# Fitting a nanobody to a Methanobacterium DUF3892 protein

The target is a DUF3892 domain-containing protein from Methanobacterium. The site combines its N-terminus, a loop with an accessible backbone, and a neighboring stretch of strand.

Target sequence: MSKWADYCISAVRYNNTGNHIEKVQVCEDYGKTLGNFEEWLRSNVISSLDNNKTFVTILMNEGGSCSRGVDVHGVNVNGKKYIRTDEDQTTQDNLGDLPRF

Starting nanobody: QVQLQESGGGLVQPGGSLRLSCAASGFTISDAVMYWVRQAPEKGLEWVSTIDVKNGDTYYKDSVKGRFTVSRDNAKNTLYLQMNSLKPEDAAQYYCATELKDDGELLFYRGQGTQVTVSS

Predicted starting complex, target first:
């Protein structure tokens, strides 16, 4: 069973305006299963992306199971890096419909 | 097929001890995150303890911290829960559990459980 990515993100906390990530819940992808989740700061995600680590989102299904979501990547807009799941070149972070915590 | 089989439950007095075992088959616990959860009558599943077997980290619900210890024996593919200083509120059906990938999803697996009864 292969990894979905190096890390999986299950939840996100944005700042008050909703355009900047403060923290995420993330685990390492062990291959057949996922490691335990921990809180990472935005800077930890950026640093990992800069070191060529891959991220995907995971989504909670009805009934408690989780599914692989979509790839997460960095985009550079006006000299600043943003964390996104889409290909839009906006000046904000966006991890889609992940649960907030 | 993935199977988890709990054992070691029983009747104890308050302050007593029990050691639960969880034999796993169909996967190797050494690369897994394993859980102990419990269910008292008319309640939902309650998380008790986690061990990330790959890195060795352990985690406990506050009410059991210092009294319960999760451990494993990778060679026997078996998870353990040592329960000391048992209280009436610890009485429940105890399950070991894990989550494993299957066809693009992470699925939850648990055994049939083992009953812990604490009576004064």
């Amino acid at each position: 069973m292969s990894k979905w990515a190096d890390y999986c993100i299950s939840a996100v906390r944005y700042n008050n305006t909703g355009n900047h990530i403060e923290k995420v819940q993330v685990c390492e992808d062990y291959g057949k299963t996922l490691g335990n989740f921990e809180e990472w700061l935005r800077s930890n995600v950026i640093s990992s992306l800069d070191n060529n680590k891959t991220f995907v989102t995971i989504l909670m299904n009805e009934g408690g199971s989780c599914s692989r979501g979509v790839d997460v990547h960095g985009v550079n807009v006006n000299g600043k890096k943003y964390i996104r799941t889409d290909e839009d070149q906006t000046t904000q972070d966006n991890l889609g419909d992940l649960p907030r915590f | 097929q993935v199977q988890l089989q709990e054992s070691g439950g029983g009747l104890v007095q308050p302050g007593g001890s029990l050691r639960l075992s969880c034999a796993a088959s169909g996967f190797t616990i050494s690369d897994a995150v394993m859980y102990w959860v419990r269910q008292a009558p008319e309640k939902g599943l309650e998380w008790v303890s986690t061990i990330d077997v790959k890195n060795g980290d352990t985690y406990y619900k506050d009410s059991v911290k210092g009294r319960f210890t999760v451990s494993r024996d990778n060679a026997k593919n078996t998870l353990y829960l040592q329960m000391n200083s048992l209280k009436p509120e610890d009485a429940a059906q105890y399950y070991c559990a894990t989550e494993l990938k299957d066809d693009g999803e992470l699925l939850f697996y648990r055994g049939q459980g083992t009953q812990v009864t604490v009576s004064s």

All structures and binding effects here are computed, not measured. Numbering is sequential along each chain, with no antibody scheme. Edits are always in the binder, and each variant is compared with the parent, the best design so far.

## CDR3 and the CDR2 flank

The first variant combines D103R and G104D in CDR3. D103 has no lasting contact, while G104 makes a backbone hydrogen bond with target R68. This is predicted to be a better binder, and it becomes the parent. The R103 backbone bonds to target W4, and D104 rests against R68 while keeping the old bond. Either edit could be responsible.

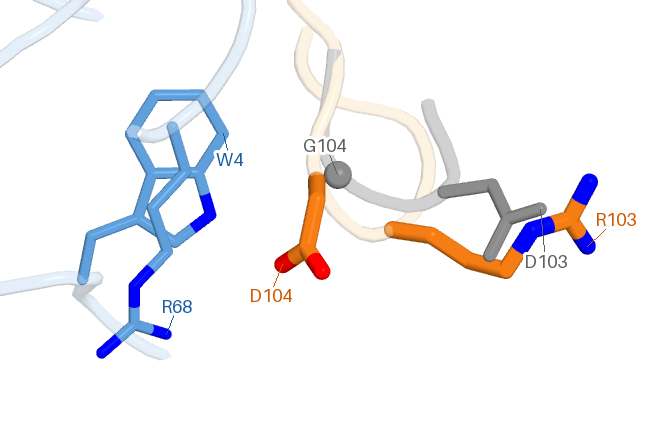
D103R and G104D beside target W4 and R68, with old side chains gray, new ones orange and target residues blue. Dashes in these pictures mark polar contacts in a single prediction; only those that persist from model to model count as bonds in the text.

Next come D52Q, K101I and L106I. D52, in CDR2, hydrogen-bonds to target Y30 and the N36 backbone. K101 forms a salt bridge with target D29 and bonds to the G31 and K32 backbone, while L106 lies against target L34 and C66. With these edits, predicted affinity falls sharply. No reliable pose emerges; losing the lysine's polar network is one plausible cause.

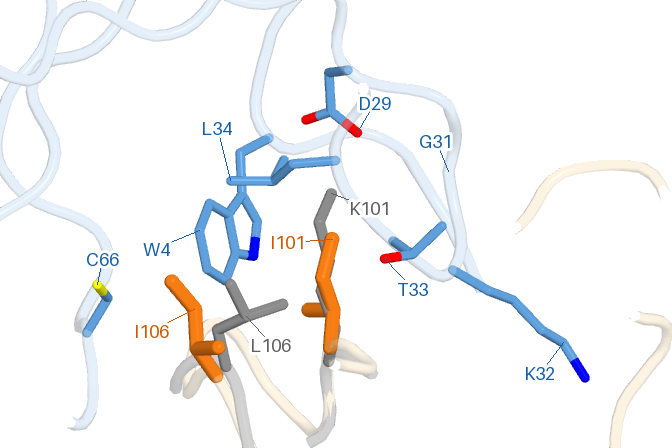
K101I and L106I laid onto the parent's pose, near target D29, L34 and C66.

D52L alone replaces the carboxylate that bonds to target Y30 and N36. In the model, it impairs binding. Leucine only grazes both, and binder V33 and K54 lose their contacts with the loop, suggesting that aspartate helps seat this flank in this parent.

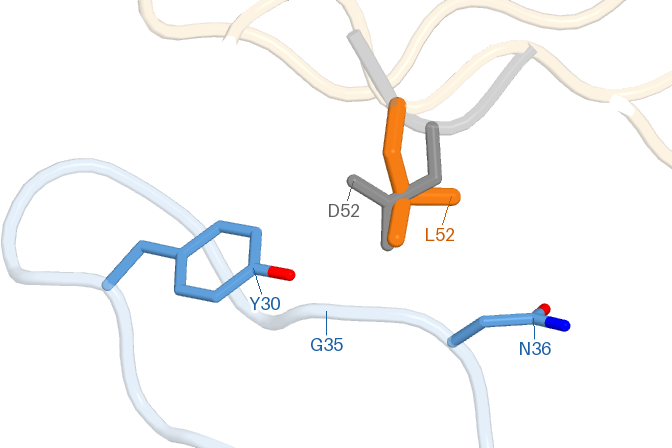
D52L beside target Y30, G35 and N36.

D31Y, R103P and D104Y change a CDR1 residue skimming target Y30 and T33, plus the pair holding target W4 and R68. The prediction is a weaker binder. The backbone bonds survive and P103 meets target M1, but Y31 stays peripheral and Y104 loses the packing against R68, which may contribute.

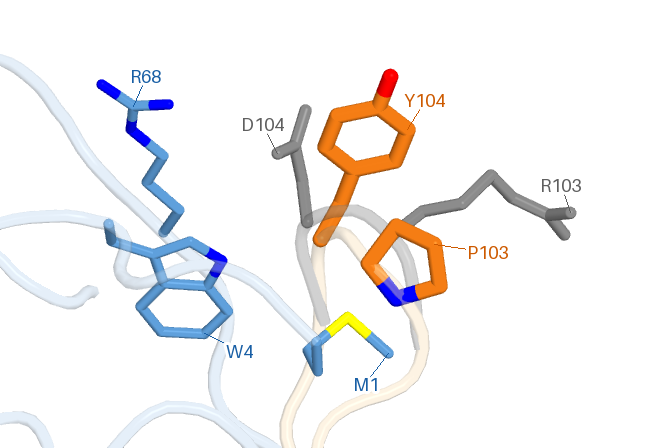
R103P and D104Y with target M1, W4 and R68.

E105I removes a charge that only brushes target W4, C66 and S67. Affinity is expected to stay about level, and the parent stands. Isoleucine sits just as loosely, apparently burying too little surface to matter.

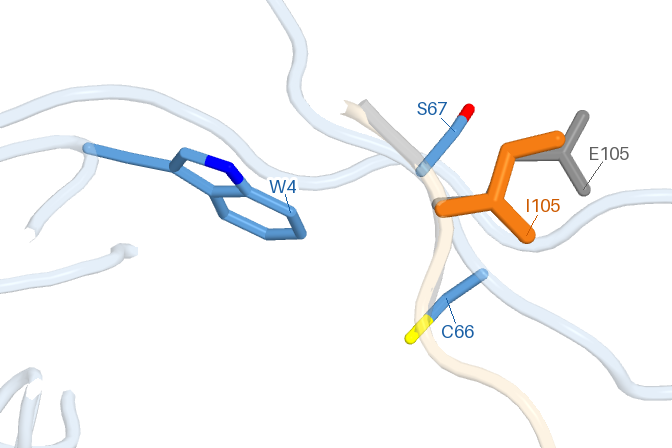
E105I near target W4, C66 and S67.

L100Y, K101N and L106Y alter a glancing contact with target K32 and T33, the salt bridge to D29, and the packing against L34 and C66. Together they severely impair modelled binding, leaving no dependable pose. Asparagine lacks lysine's reach and charge, though either tyrosine could add to the damage.

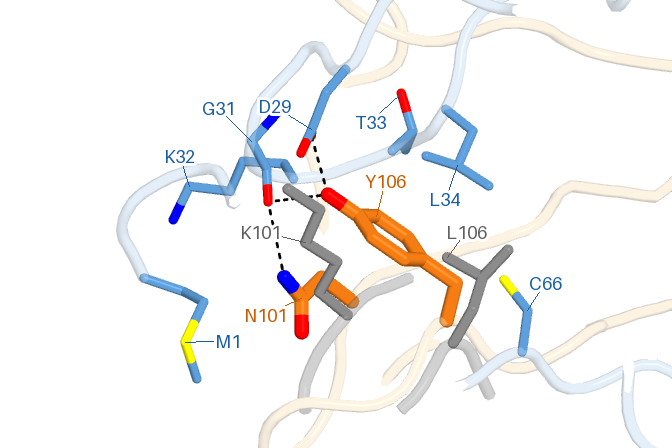
K101N and L106Y near target D29, K32, L34 and C66.

## Along the target's loop and adjoining strand

D52L and E105I return alongside E99N. D52 bonds to target Y30 and N36, E105 lies loosely by the strand, and E99 holds target T33 through its own backbone. Predicted affinity rises, and all three edits carry forward.

N99 adds hydrogen bonds to target T33 and the L34 backbone, as suits a short amide that can both donate and accept. L52 meets target Y30, I105 meets target S67, and salt bridges link binder D31 to target K32 and binder D104 to target R68. Since neither companion edit helps alone, E99N is the likely driver, although the three may cooperate.

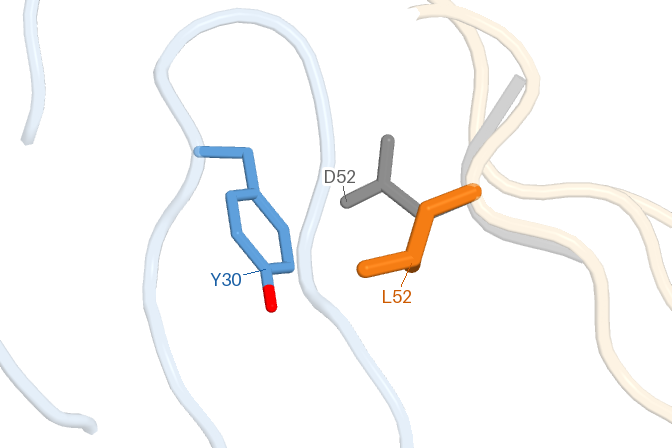
D52L beside target Y30, with the previous binder laid onto the new pose.

I105T puts a smaller, polar residue where isoleucine leans on target S67. It has little effect on predicted binding and is not kept. Threonine merely skims the strand, so that packing seems to be worth little.

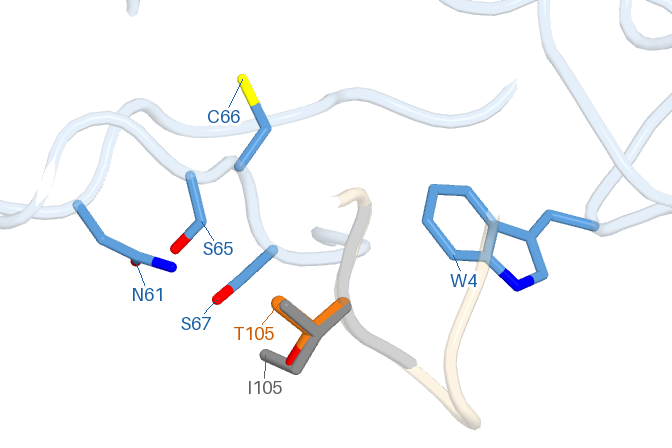
I105T among target W4, N61, S65, C66 and S67.

L52W, K101Q and L106F enlarge the leucines touching target Y30, L34 and C66, and remove the charge facing target D29. This is predicted to be a much poorer binder. With no trustworthy pose, crowding cannot be separated from loss of the lysine.

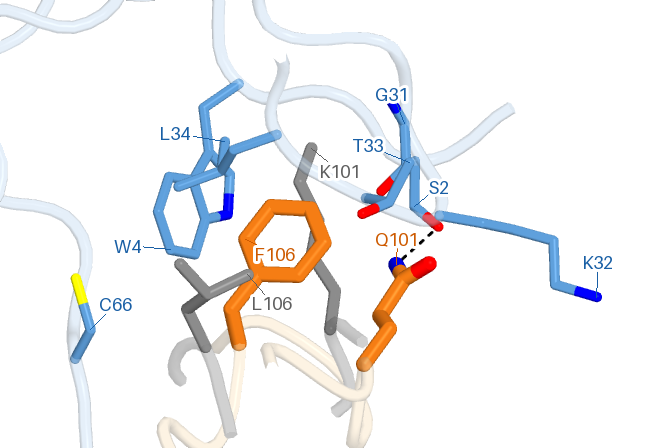
K101Q and L106F near target W4, G31, K32, L34 and C66.

Y35I and N99Y replace a CDR1 ring at the fringe of target L34, G35 and N36, and the amide bonded to target T33 and L34. Affinity is expected to decrease. I35 makes no stable contact, Y99 keeps only its backbone bond, and binder L52 slips off target Y30. The missing amide bonds are a likely cost.

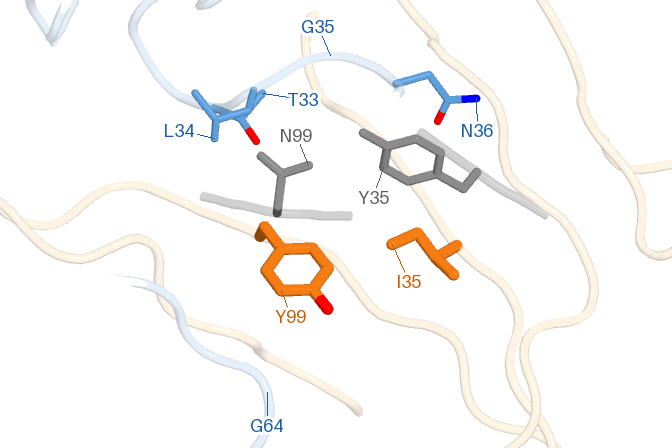
Y35I and N99Y with target T33, L34, G35 and N36.

Y35V trims the same lightly engaged ring, while D102M changes a residue with no regular partner. They leave computed binding about the same and are not retained. V35 loses touch, M102 grazes target M1, and binder L100 settles against target K32. The ring at position 35 appears dispensable.

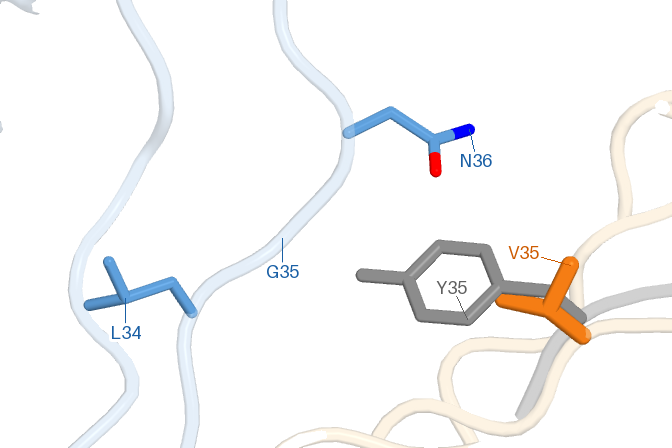
Binder edit Y35V opposite target L34, G35 and N36.

A32R, Y35R and L100G all replace residues in faint contact with the target loop between K32 and N36. The prediction is far weaker binding, with no well-defined pose. Those faint contacts do not explain it; perhaps the arginines crowd the interface, or glycine loosens CDR3.

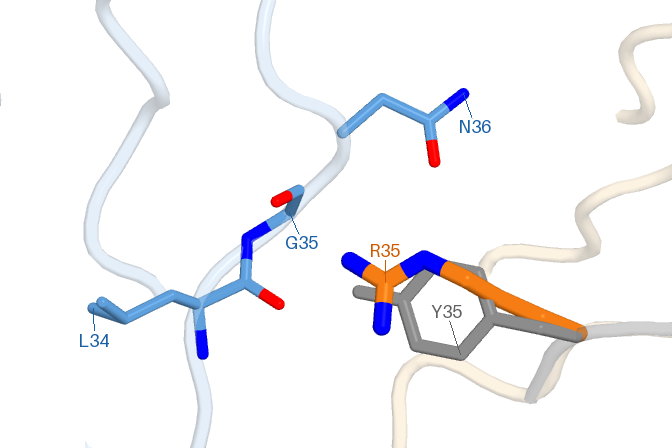
Y35R laid onto the parent's pose, by target L34, G35 and N36.

## The CDR2 rim and both sides of CDR3

N55G removes a CDR2 side chain that has no persistent target contact. Modelled affinity increases, and this variant becomes the parent. G55 makes no lasting contact either, but binder V53 now meets target Y30, and the binder's V33 backbone bonds to target T33. Glycine's backbone freedom may let the neighboring residues settle closer.

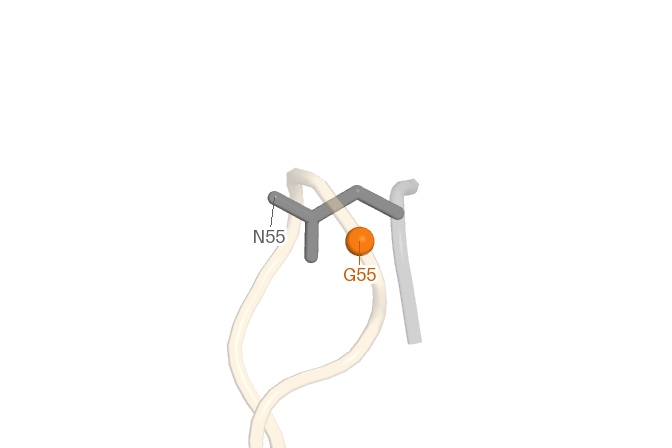
N55G, with no target residue close enough to be drawn.

I105H and F108Y change the residues lying along the target strand, I105 against S67 and F108 against S65 and C66. The pair greatly weakens predicted binding. H105 gains a hydrogen bond to target S67 and binder K54 a salt bridge to target E28, but Y108 hardly engages. Binder V33 and T50 also lose their bonds to target T33 and N36. The added polarity may unseat the wider interface, though neither edit is isolated.

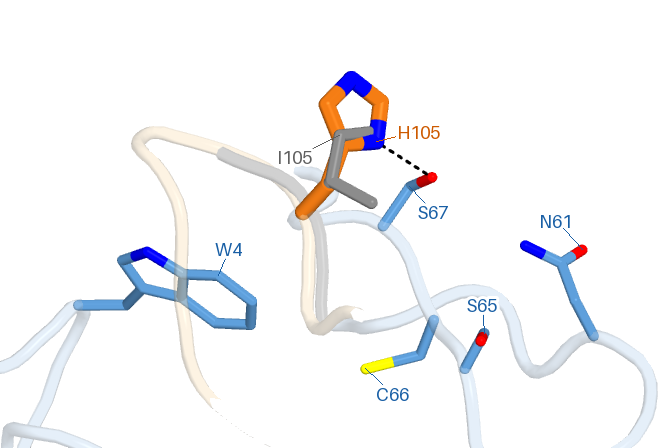
I105H near target W4, N61, S65, C66 and S67.

V33E and L106Y replace a valine against target Y30 and T33 and the leucine against target L34 and C66. The result is a predicted weaker binder. E33 bonds to the target's N36 backbone, and Y106 spreads across the loop, bonding to target D29 and G31. However, binder K101 loses its salt bridge to D29, and binder T50 leaves N36. The new side chains seem to compete with existing partners.

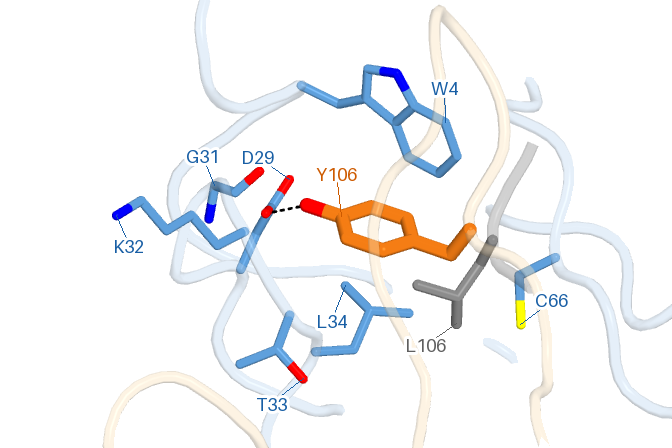
L106Y among target W4, D29, G31, L34 and C66.

N99S shortens the side chain bonded to target T33 and the L34 backbone. Affinity is predicted to drop steeply. Serine still bonds to T33 but misses L34, and binder V33 and T50 lose their hydrogen bonds to the loop. Asparagine's reach probably keeps this whole stretch aligned.

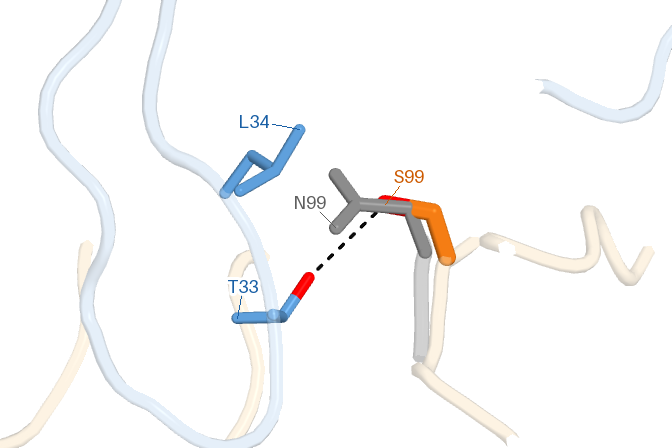
N99S beside target T33 and L34.

N99E, D104G and I105E replace that same amide, the salt bridge partner of target R68, and the residue resting on target S67. Introduced together, they strongly impair computed binding, and no convincing pose is found. All three restore starting residues, so their effect presumably depends on the other edits now present.

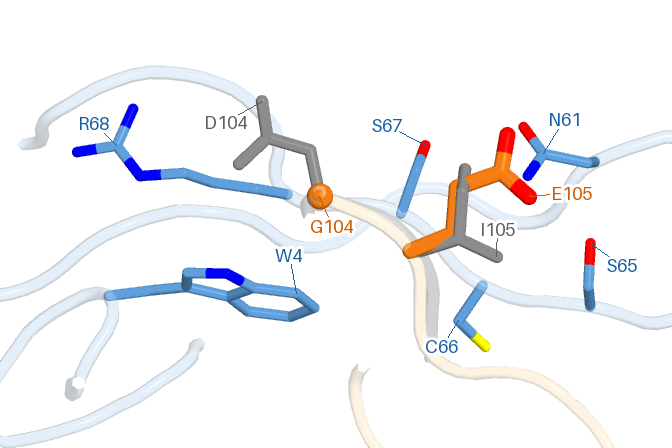
D104G and I105E near target W4, S67 and R68.

## What the target wants from a binder

The best design is the one completed by N55G, carrying D52L, N55G, E99N, D103R, G104D and E105I. It is predicted to bind far better than the start, with moderate confidence in the modelled interface.

Final nanobody: QVQLQESGGGLVQPGGSLRLSCAASGFTISDAVMYWVRQAPEKGLEWVSTILVKGGDTYYKDSVKGRFTVSRDNAKNTLYLQMNSLKPEDAAQYYCATNLKDRDILLFYRGQGTQVTVSS

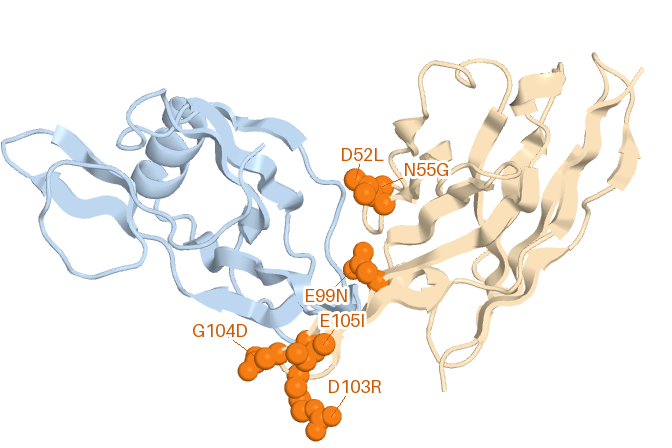
The final complex, with the target pale blue, the binder pale orange and side chains that differ from the start as orange spheres.

The predictions favor a CDR3 that hydrogen-bonds to the backbone of both the target's loop and its strand. They prefer asparagine at binder position 99, reaching target T33 and L34, and lysine at 101, pairing with target D29. Every variant lacking that lysine fares far worse, although it is never changed alone. Aspartate at 104 complements target R68, while L106 and F108 give nonpolar cover around target C66.

On the flank, the models favor glycine at binder position 55, valines at 33 and 53 against target Y30, threonine at 50 by target N36, and aspartate at 31 opposite target K32. Binder positions 35, 102 and 105 tolerate some change. The predictions argue against serine or tyrosine at 99, a neutral residue at 101, aromatic rings at 106, and new hydrogen bonds gained at the expense of those already holding the loop.